Designing a minibinder against a Pseudomonadota lipoprotein

This site on a lipoprotein from Pseudomonadota poses a mixed chemical problem. A short helix displays nonpolar side chains, a neighboring strand offers backbone hydrogen bonds, and charged residues surround both. A binder has to cover the greasy surface without stranding polar groups away from water.

The target sequence is: MTKNIVWGLLVSTLCGCAGYADYPEAAKTPAPKDVSGVWMTSGPQKPLADPAAIATLIVSRSGDTLDCRQWQRTIERRGKLTWRGETLYNVNIKNEYNKITVTDGVMKYNRLTLLRVEKPTVECQAFAAYENGDYIFADRLAPEPQATKSHKKASGVERREKTK

The starting binder, 88 residues long, is: FDEEIDRYVAALDLSDEDKAAVRRLIDEKLKELPSDVYYAVKAVVPVDHDGRRMYVAILQEITEAEAESGEYGELDGVYYVIIVEIPQ

The two are predicted to dock like this:
Amino acid sequence: MTKNIVWGLLVSTLCGCAGYADYPEAAKTPAPKDVSGVWMTSGPQKPLADPAAIATLIVSRSGDTLDCRQWQRTIERRGKLTWRGETLYNVNIKNEYNKITVTDGVMKYNRLTLLRVEKPTVECQAFAAYENGDYIFADRLAPEPQATKSHKKASGVERREKTK
Amino acid sequence: FDEEIDRYVAALDLSDEDKAAVRRLIDEKLKELPSDVYYAVKAVVPVDHDGRRMYVAILQEITEAEAESGEYGELDGVYYVIIVEIPQ
């Protein structure tokens, strides 16, 4: 115990961060010019739940990301760009690393093929602030409390709708 | 729940008549949602898309425990997104 106190602390902290850093600690990188923007699937893809499902990745110039999947429900997941060696990844709030490559204007990401579009769907656009010519997602980080997100006790009790 | 939606709608830059219309349209769409699911109201925001002004209510699916505690994660949100447009 005694001889490893400093080593244990430094090694444990650094090893955890150095291997696969969790989302809060991962070093964010500004987006490469060919990577920033809005990227969307065109047509059916196997990783999606339904041929009509749409996947969108919004990549801000600062390197923040929003992965937005929609069909009957919308699933959004925040992330950021980070380098591992010479390979660009998106690390999301679930601490999953997904490689990003862009070749000839086509992005490969998370087993999806995405094309650049000028703007996201209405559903996905609702999850982003657009300020100063860029998308802003930072206030959606998991450790940051959203003052309104727990209106819970009153709302959670009476949410049942039975008409279906 | 209704109080949260009312607060978000009240904050919109709309006339009282248009706020009531947005609220009513949201209520109509709420009837289509699953009845056995707890929701937290995350936002009601305006969205301009393709020259159309729409209003989007974002509801996060939460567990009963999260609803009771008032604390829930934003790490992996599943959302029901309600889109309404005031008739022209």

All structures and binding changes here come from computation, not experiment. At the start, the binder's three strands lie across target V122, A126 and F127, and the third pairs with the target strand at T74. Each variant is made from the best design so far, called the working design, and compared with it. Mutations always refer to the binder.

The variant with Y80F and V81L is expected to be a stronger binder. Both third-strand residues keep their partners: F80 lies against target R73, and L81 against target T74, E123 and F127. The longer leucine may fill its space better, though the mutations are not tested separately. The pose shifts, bringing binder E4 onto target K149 and breaking hydrogen bonds to target E76. This becomes the working design.

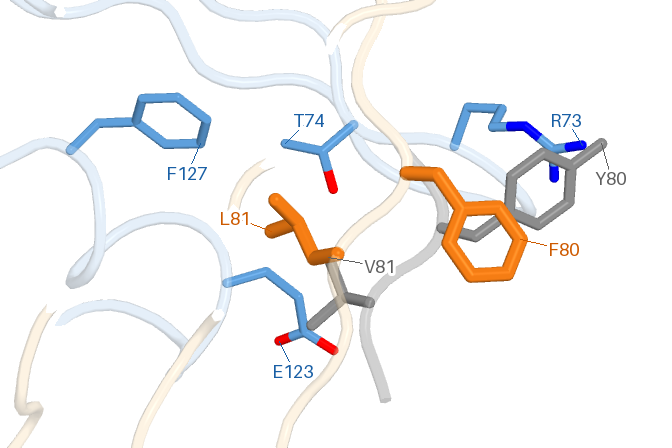
V81L and Y80F beside target R73, T74, E123 and F127, with old side chains gray, new ones orange and target residues blue. Throughout, dashed lines are the polar contacts of just the one model drawn; a bond that most other predictions lack is treated as absent in the text.

D76Q with Y79D is predicted to be harmless, though no improvement. Loop residue 76 gives up salt bridges to target R77 and K94. Residue 79 keeps its backbone bond to target T74, but leaves F127 and puts negative charge near target E76. A new salt bridge from binder K42 to that glutamate may compensate. The working design stays.

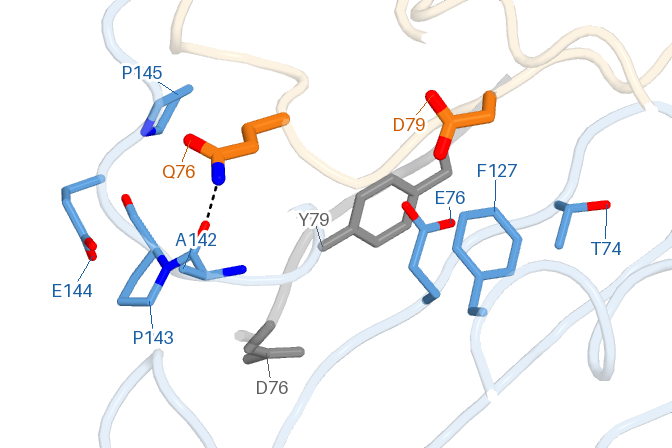
Y79D and D76Q, with target T74, E76 and F127.

L33W with I58D is computed to be highly unfavorable, and no reliable complex emerges. Binder L33 has no steady contact, whereas second-strand I58 rests on target A126 and F127. The likely problem is the cost of pulling a carboxylate out of water onto nonpolar surface.

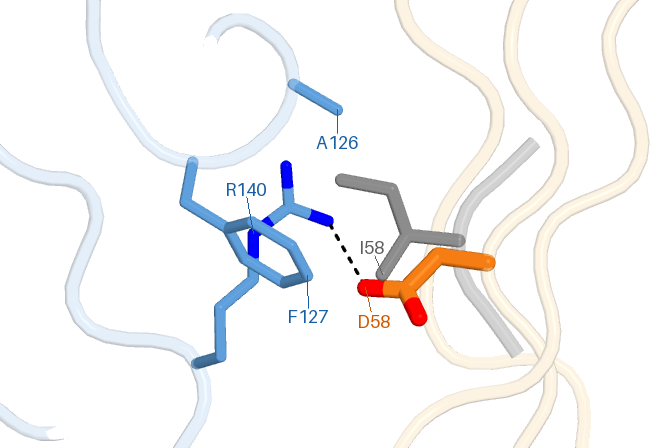
I58D, with target A126, F127 and R140.

E32S and Y38H together leave predicted binding about the same. Helix position 32 stays clear of the target, while loop position 38 trades packing on target H151 for a glancing contact with K152. That packing seems dispensable.

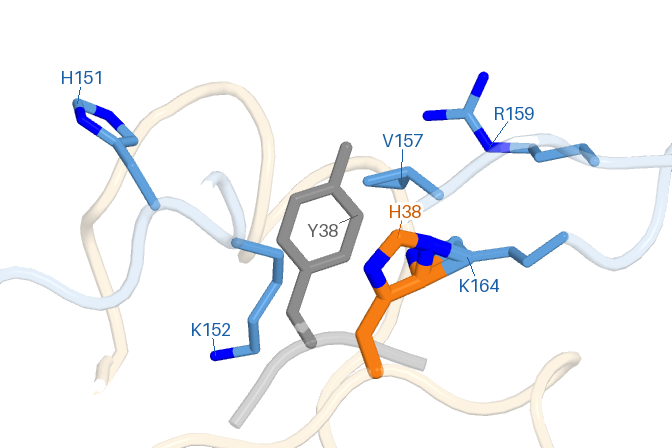
Y38H, with target H151 and K152.

The variant carrying D36N and V47T is inferior by the score. Loop position 36 makes no steady contact either way. In the first strand, V47 covers target V122, Q125 and A126, but threonine lets go of A126. Binder V45 also leaves that alanine, and binder D48 loses its backbone bond to target Q125. Threonine resembles valine in shape, so its hydroxyl is the probable misfit.

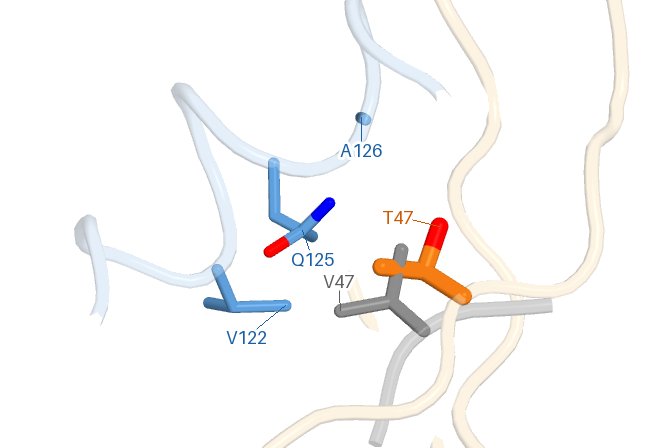
V47T, with target V122, Q125 and A126.

Y38D with L81Y is expected to give a much weaker binder. No dependable pose is found, so there are no new contacts to inspect. Since binder position 38 has already tolerated a change, suspicion falls on tyrosine crowding the space between target T74, E123 and F127.

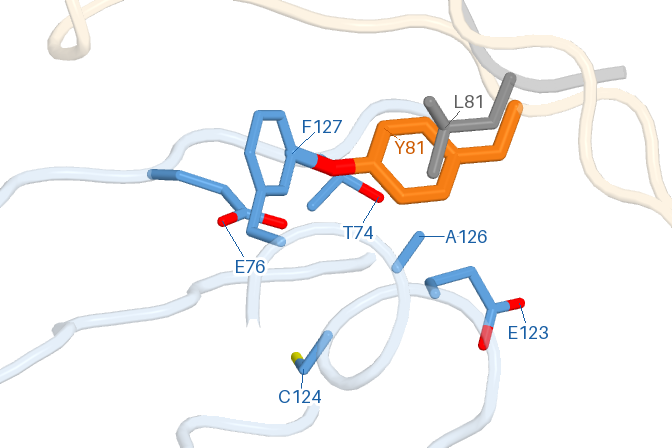
L81Y, with target T74, E123 and F127.

Combining L30W, K42Q, E61Q and Y79V is predicted to be harmful. Binder E61's salt bridge to target R73 becomes a neutral hydrogen bond, and the smaller V79 no longer reaches target E76. Helix residue 30 loses a faint contact with target K153, and strand residue 42 leaves target P143, only brushing L141. The lost charge pair is one plausible cause among several.

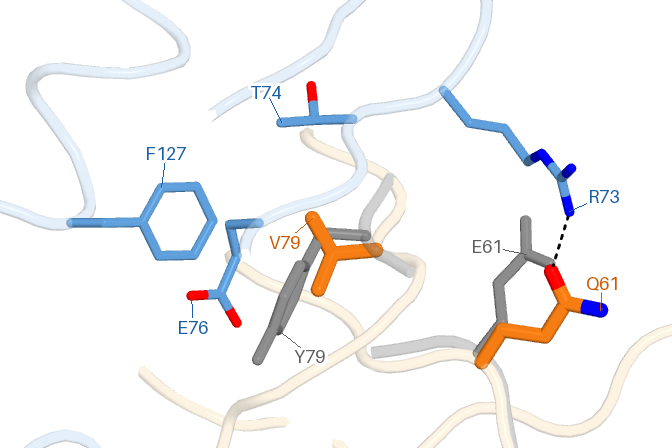
Y79V and E61Q, with target R73, T74, E76 and F127.

R23Y with Y38A is computed to be neutral. Helix position 23 remains off the interface, and A38 settles on target K152 instead of H151. Evidently the binder can do without a ring here.

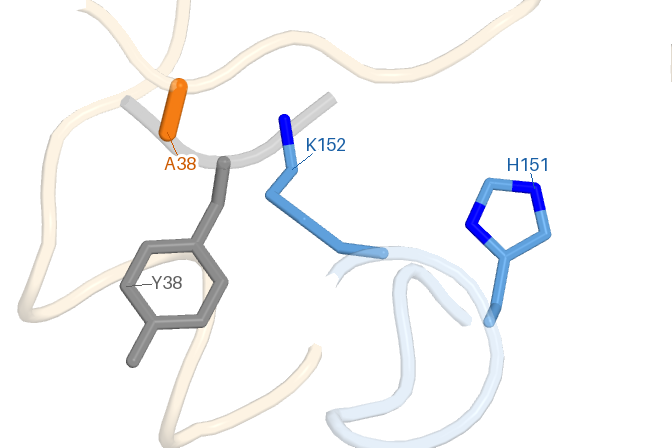
Y38A, with target H151 and K152.

F1R with L81Y yields what should be a weaker binder, according to the prediction. The first residue leaves target K153 and only grazes H151. Y81 touches the same residues as leucine, but the pose moves and binder D50 loses its salt bridge to target K119. The larger ring may fit only by displacing the binder.

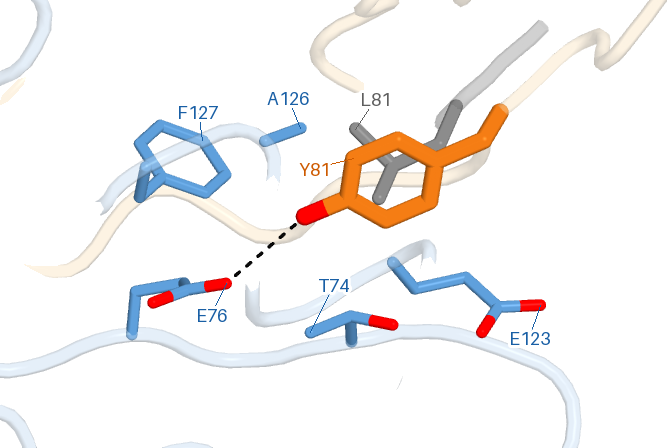
L81Y, with target T74, E123, A126 and F127.

The set L33D, V47T, D76S and F80T is computed to be unfavorable. T47 keeps only a light hold on target V122 and Q125, and T80 scarcely reaches target R73. S76 replaces salt bridges with hydrogen bonds to target E76 and R77, while D33 skims target R160. Blame cannot be assigned, but V47T again accompanies both a loss of target A126 and a poorer result.

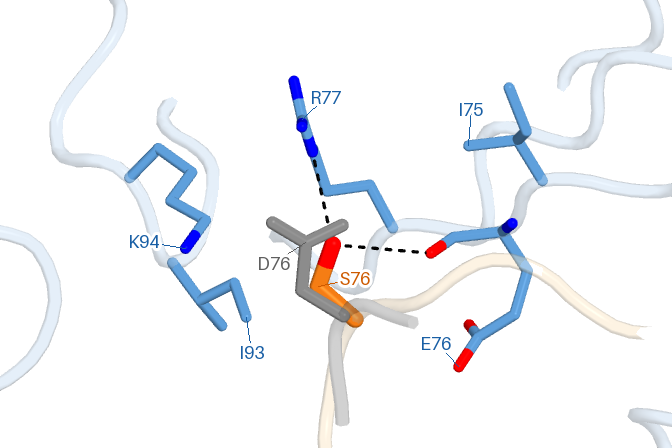
D76S, with target E76, R77, I93 and K94.

Together, D27W, M54F, Y79W and F80D are superior by the score. D80 adds a salt bridge to target R73, which binder E61 already engages. W79 keeps the backbone pairing, spreads over target F127 and L141, and hydrogen-bonds to target E76; an indole offers both a broad face and a donor. Second-strand F54 covers target V122 as methionine did, and helix residue W27 just reaches target R160. The gain belongs to the group, and all four mutations enter the working design.

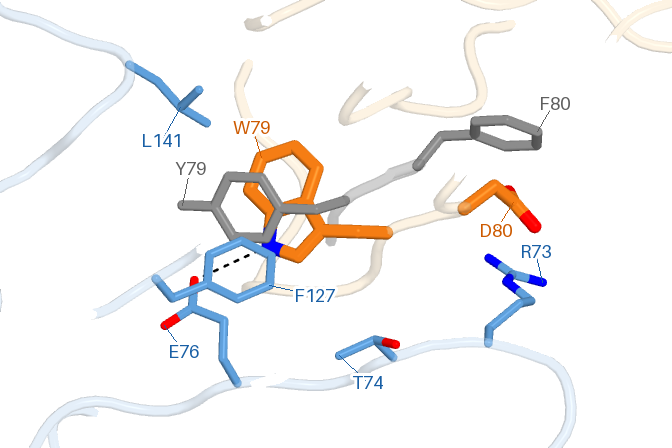
Y79W and F80D, with target R73, T74, E76, F127 and L141.

E4N, Y38M, E74D and D76P make little difference by the score. Binder residues 4 and 38 end up with only passing contacts, and binder residue 74 has no steady partner. P76 gives up the salt bridge to target K94, perhaps cheaply because exposed charges are well hydrated anyway. None is kept.

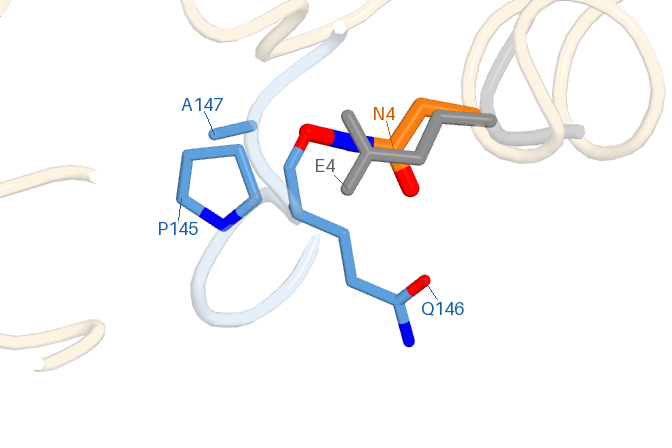
E4N, with target P145, Q146 and A147, and the old binder laid onto the new pose.

V56S with I58E is predicted to be severely harmful, leaving no credible pose. These second-strand residues cover target A126 and F127, respectively. Making them polar and charged probably spoils the nonpolar center of the interface, echoing the variant with I58D.

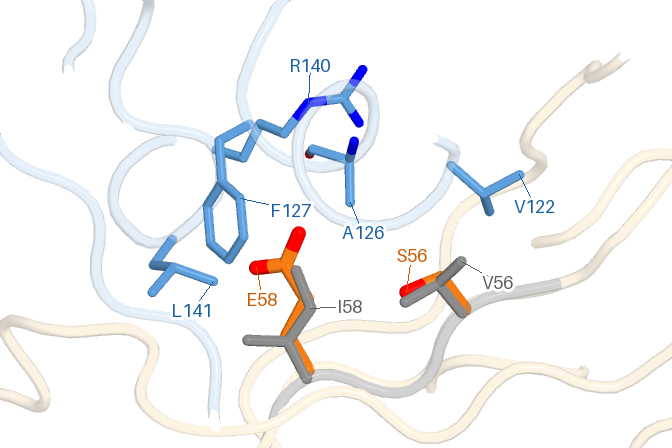
I58E and V56S laid onto the earlier design's pose, with target V122, A126 and F127.

The variant with E61Q and V78Y is expected to be a weaker binder. Y78 lies on target R73 and I75 just as valine does, while Q61 again reduces a salt bridge with that arginine to a hydrogen bond. New peripheral contacts with target G156 and V157 do not make up the difference. The charge probably matters, although tyrosine's bulk may contribute.

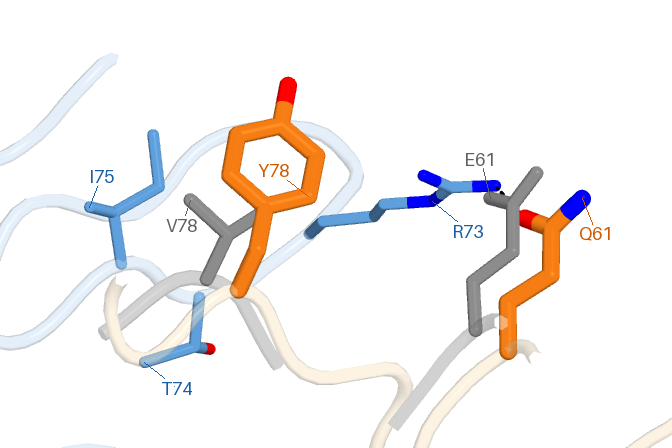
V78Y and E61Q, with target R73, T74 and I75.

Y38H with Y39N is predicted to be harmless. Binder residue 38 leaves target S155, and residue 39 loses a slight touch on target K153. These outlying contacts appear to add little, and the working design is unchanged.

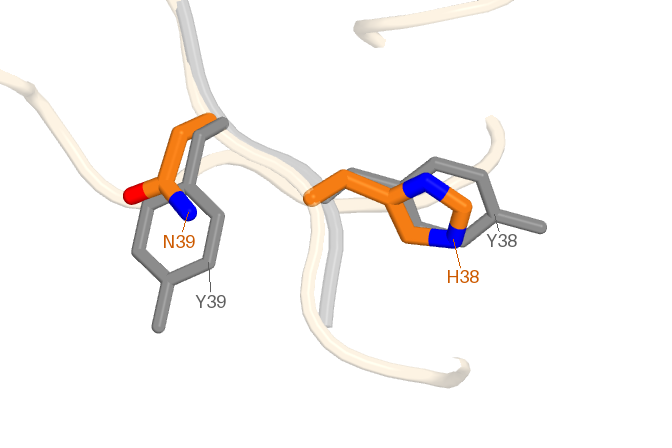
Y38H and Y39N, with the old binder laid onto the new pose and no target residue close enough to draw.

Y38F with L81Y is computed to be strongly unfavorable, and no trustworthy complex forms. The first removes only a hydroxyl from a tolerant loop position. The second has now appeared in poorer variants with three different partners, which suggests that tyrosine is too large or too polar for the space beside target F127.

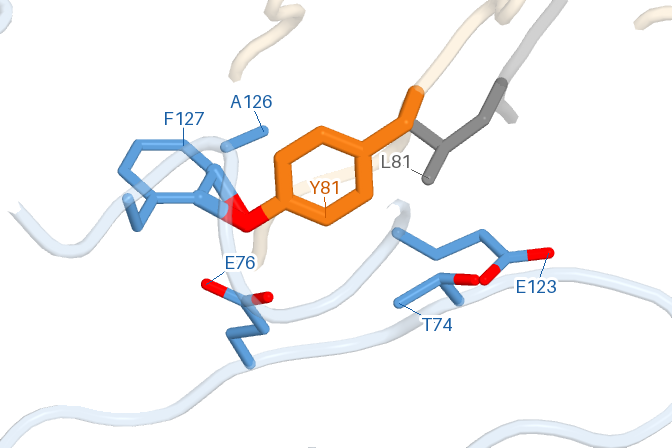
L81Y, with target T74, E123 and F127.

F1M with W27D is predicted to be helpful. Where binder F1 has no steady contact, M1 packs against target H151 and forms a backbone hydrogen bond with target S150. Restoring D27 sacrifices only a marginal touch on target R160, so the tryptophan was probably a passenger in the earlier gain. Either mutation could be responsible, and both join the working design.

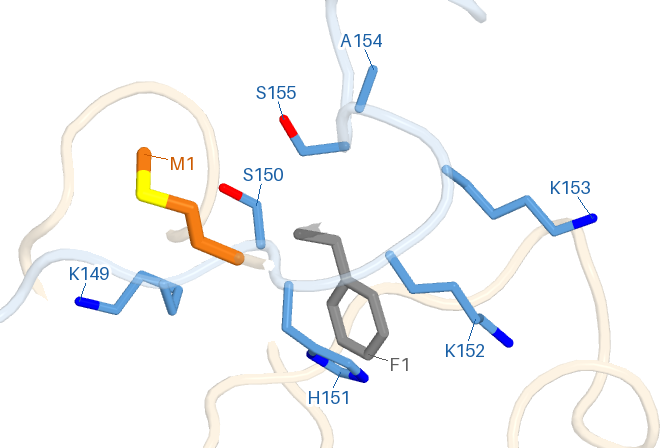
F1M, with target S150, H151 and K152.

V37R with G70R is computed to be neither favorable nor unfavorable. In the binder's loops, R37 loses a faint contact with target K152, and R70 merely grazes target H151. The pose shifts and binder M1 loses its contacts, so those may be worth less than they appear. The mutations are not kept.

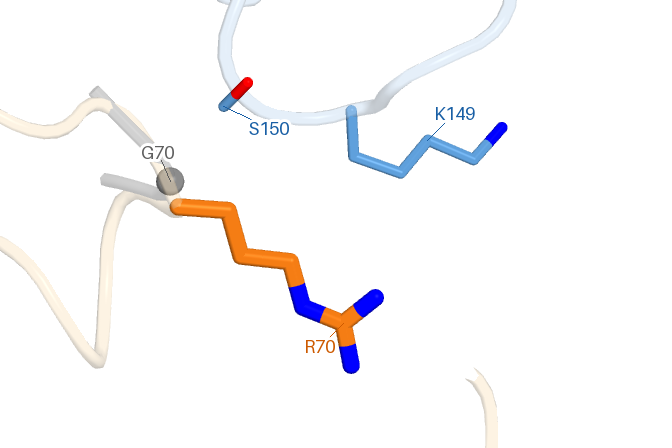
G70R, with target K149 and S150, and the old binder laid onto the new pose.

The best design overall carries F1M, M54F, Y79W, Y80D and V81L. It has a confidently modelled interface and is expected to be a much stronger binder than the start.

Its sequence is: MDEEIDRYVAALDLSDEDKAAVRRLIDEKLKELPSDVYYAVKAVVPVDHDGRRFYVAILQEITEAEAESGEYGELDGVWDLIIVEIPQ

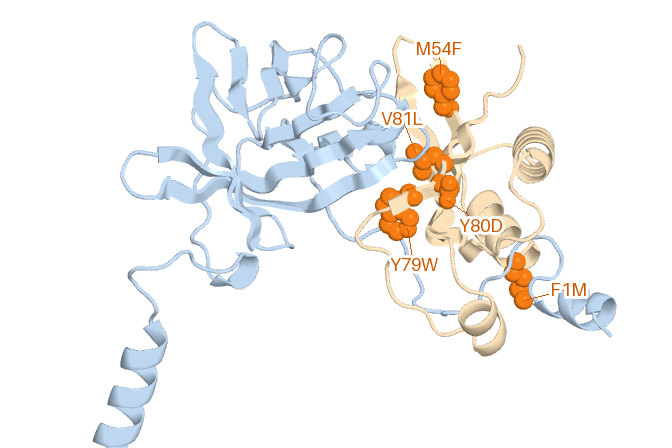
The final complex, with the target pale blue, the binder pale orange and side chains that differ from the start as orange spheres.

The predictions favor a nonpolar sheet face over target V122, A126 and F127, built from valines at binder positions 45, 47 and 56, isoleucines at 58 and 83, phenylalanine at 54 and leucine at 81. Beside it, they favor backbone pairing with target T74, a tryptophan at binder 79 that reaches target E76 and F127, and acidic side chains at binder 61 and 80 facing target R73. Binder positions 38 and 76 appear forgiving, and contacts with the target's lysine-rich tail come and go. What they disfavor, always in combination with other mutations, is polarity at binder 47, 56 or 58, tyrosine at 81, and loss of the charge at 61.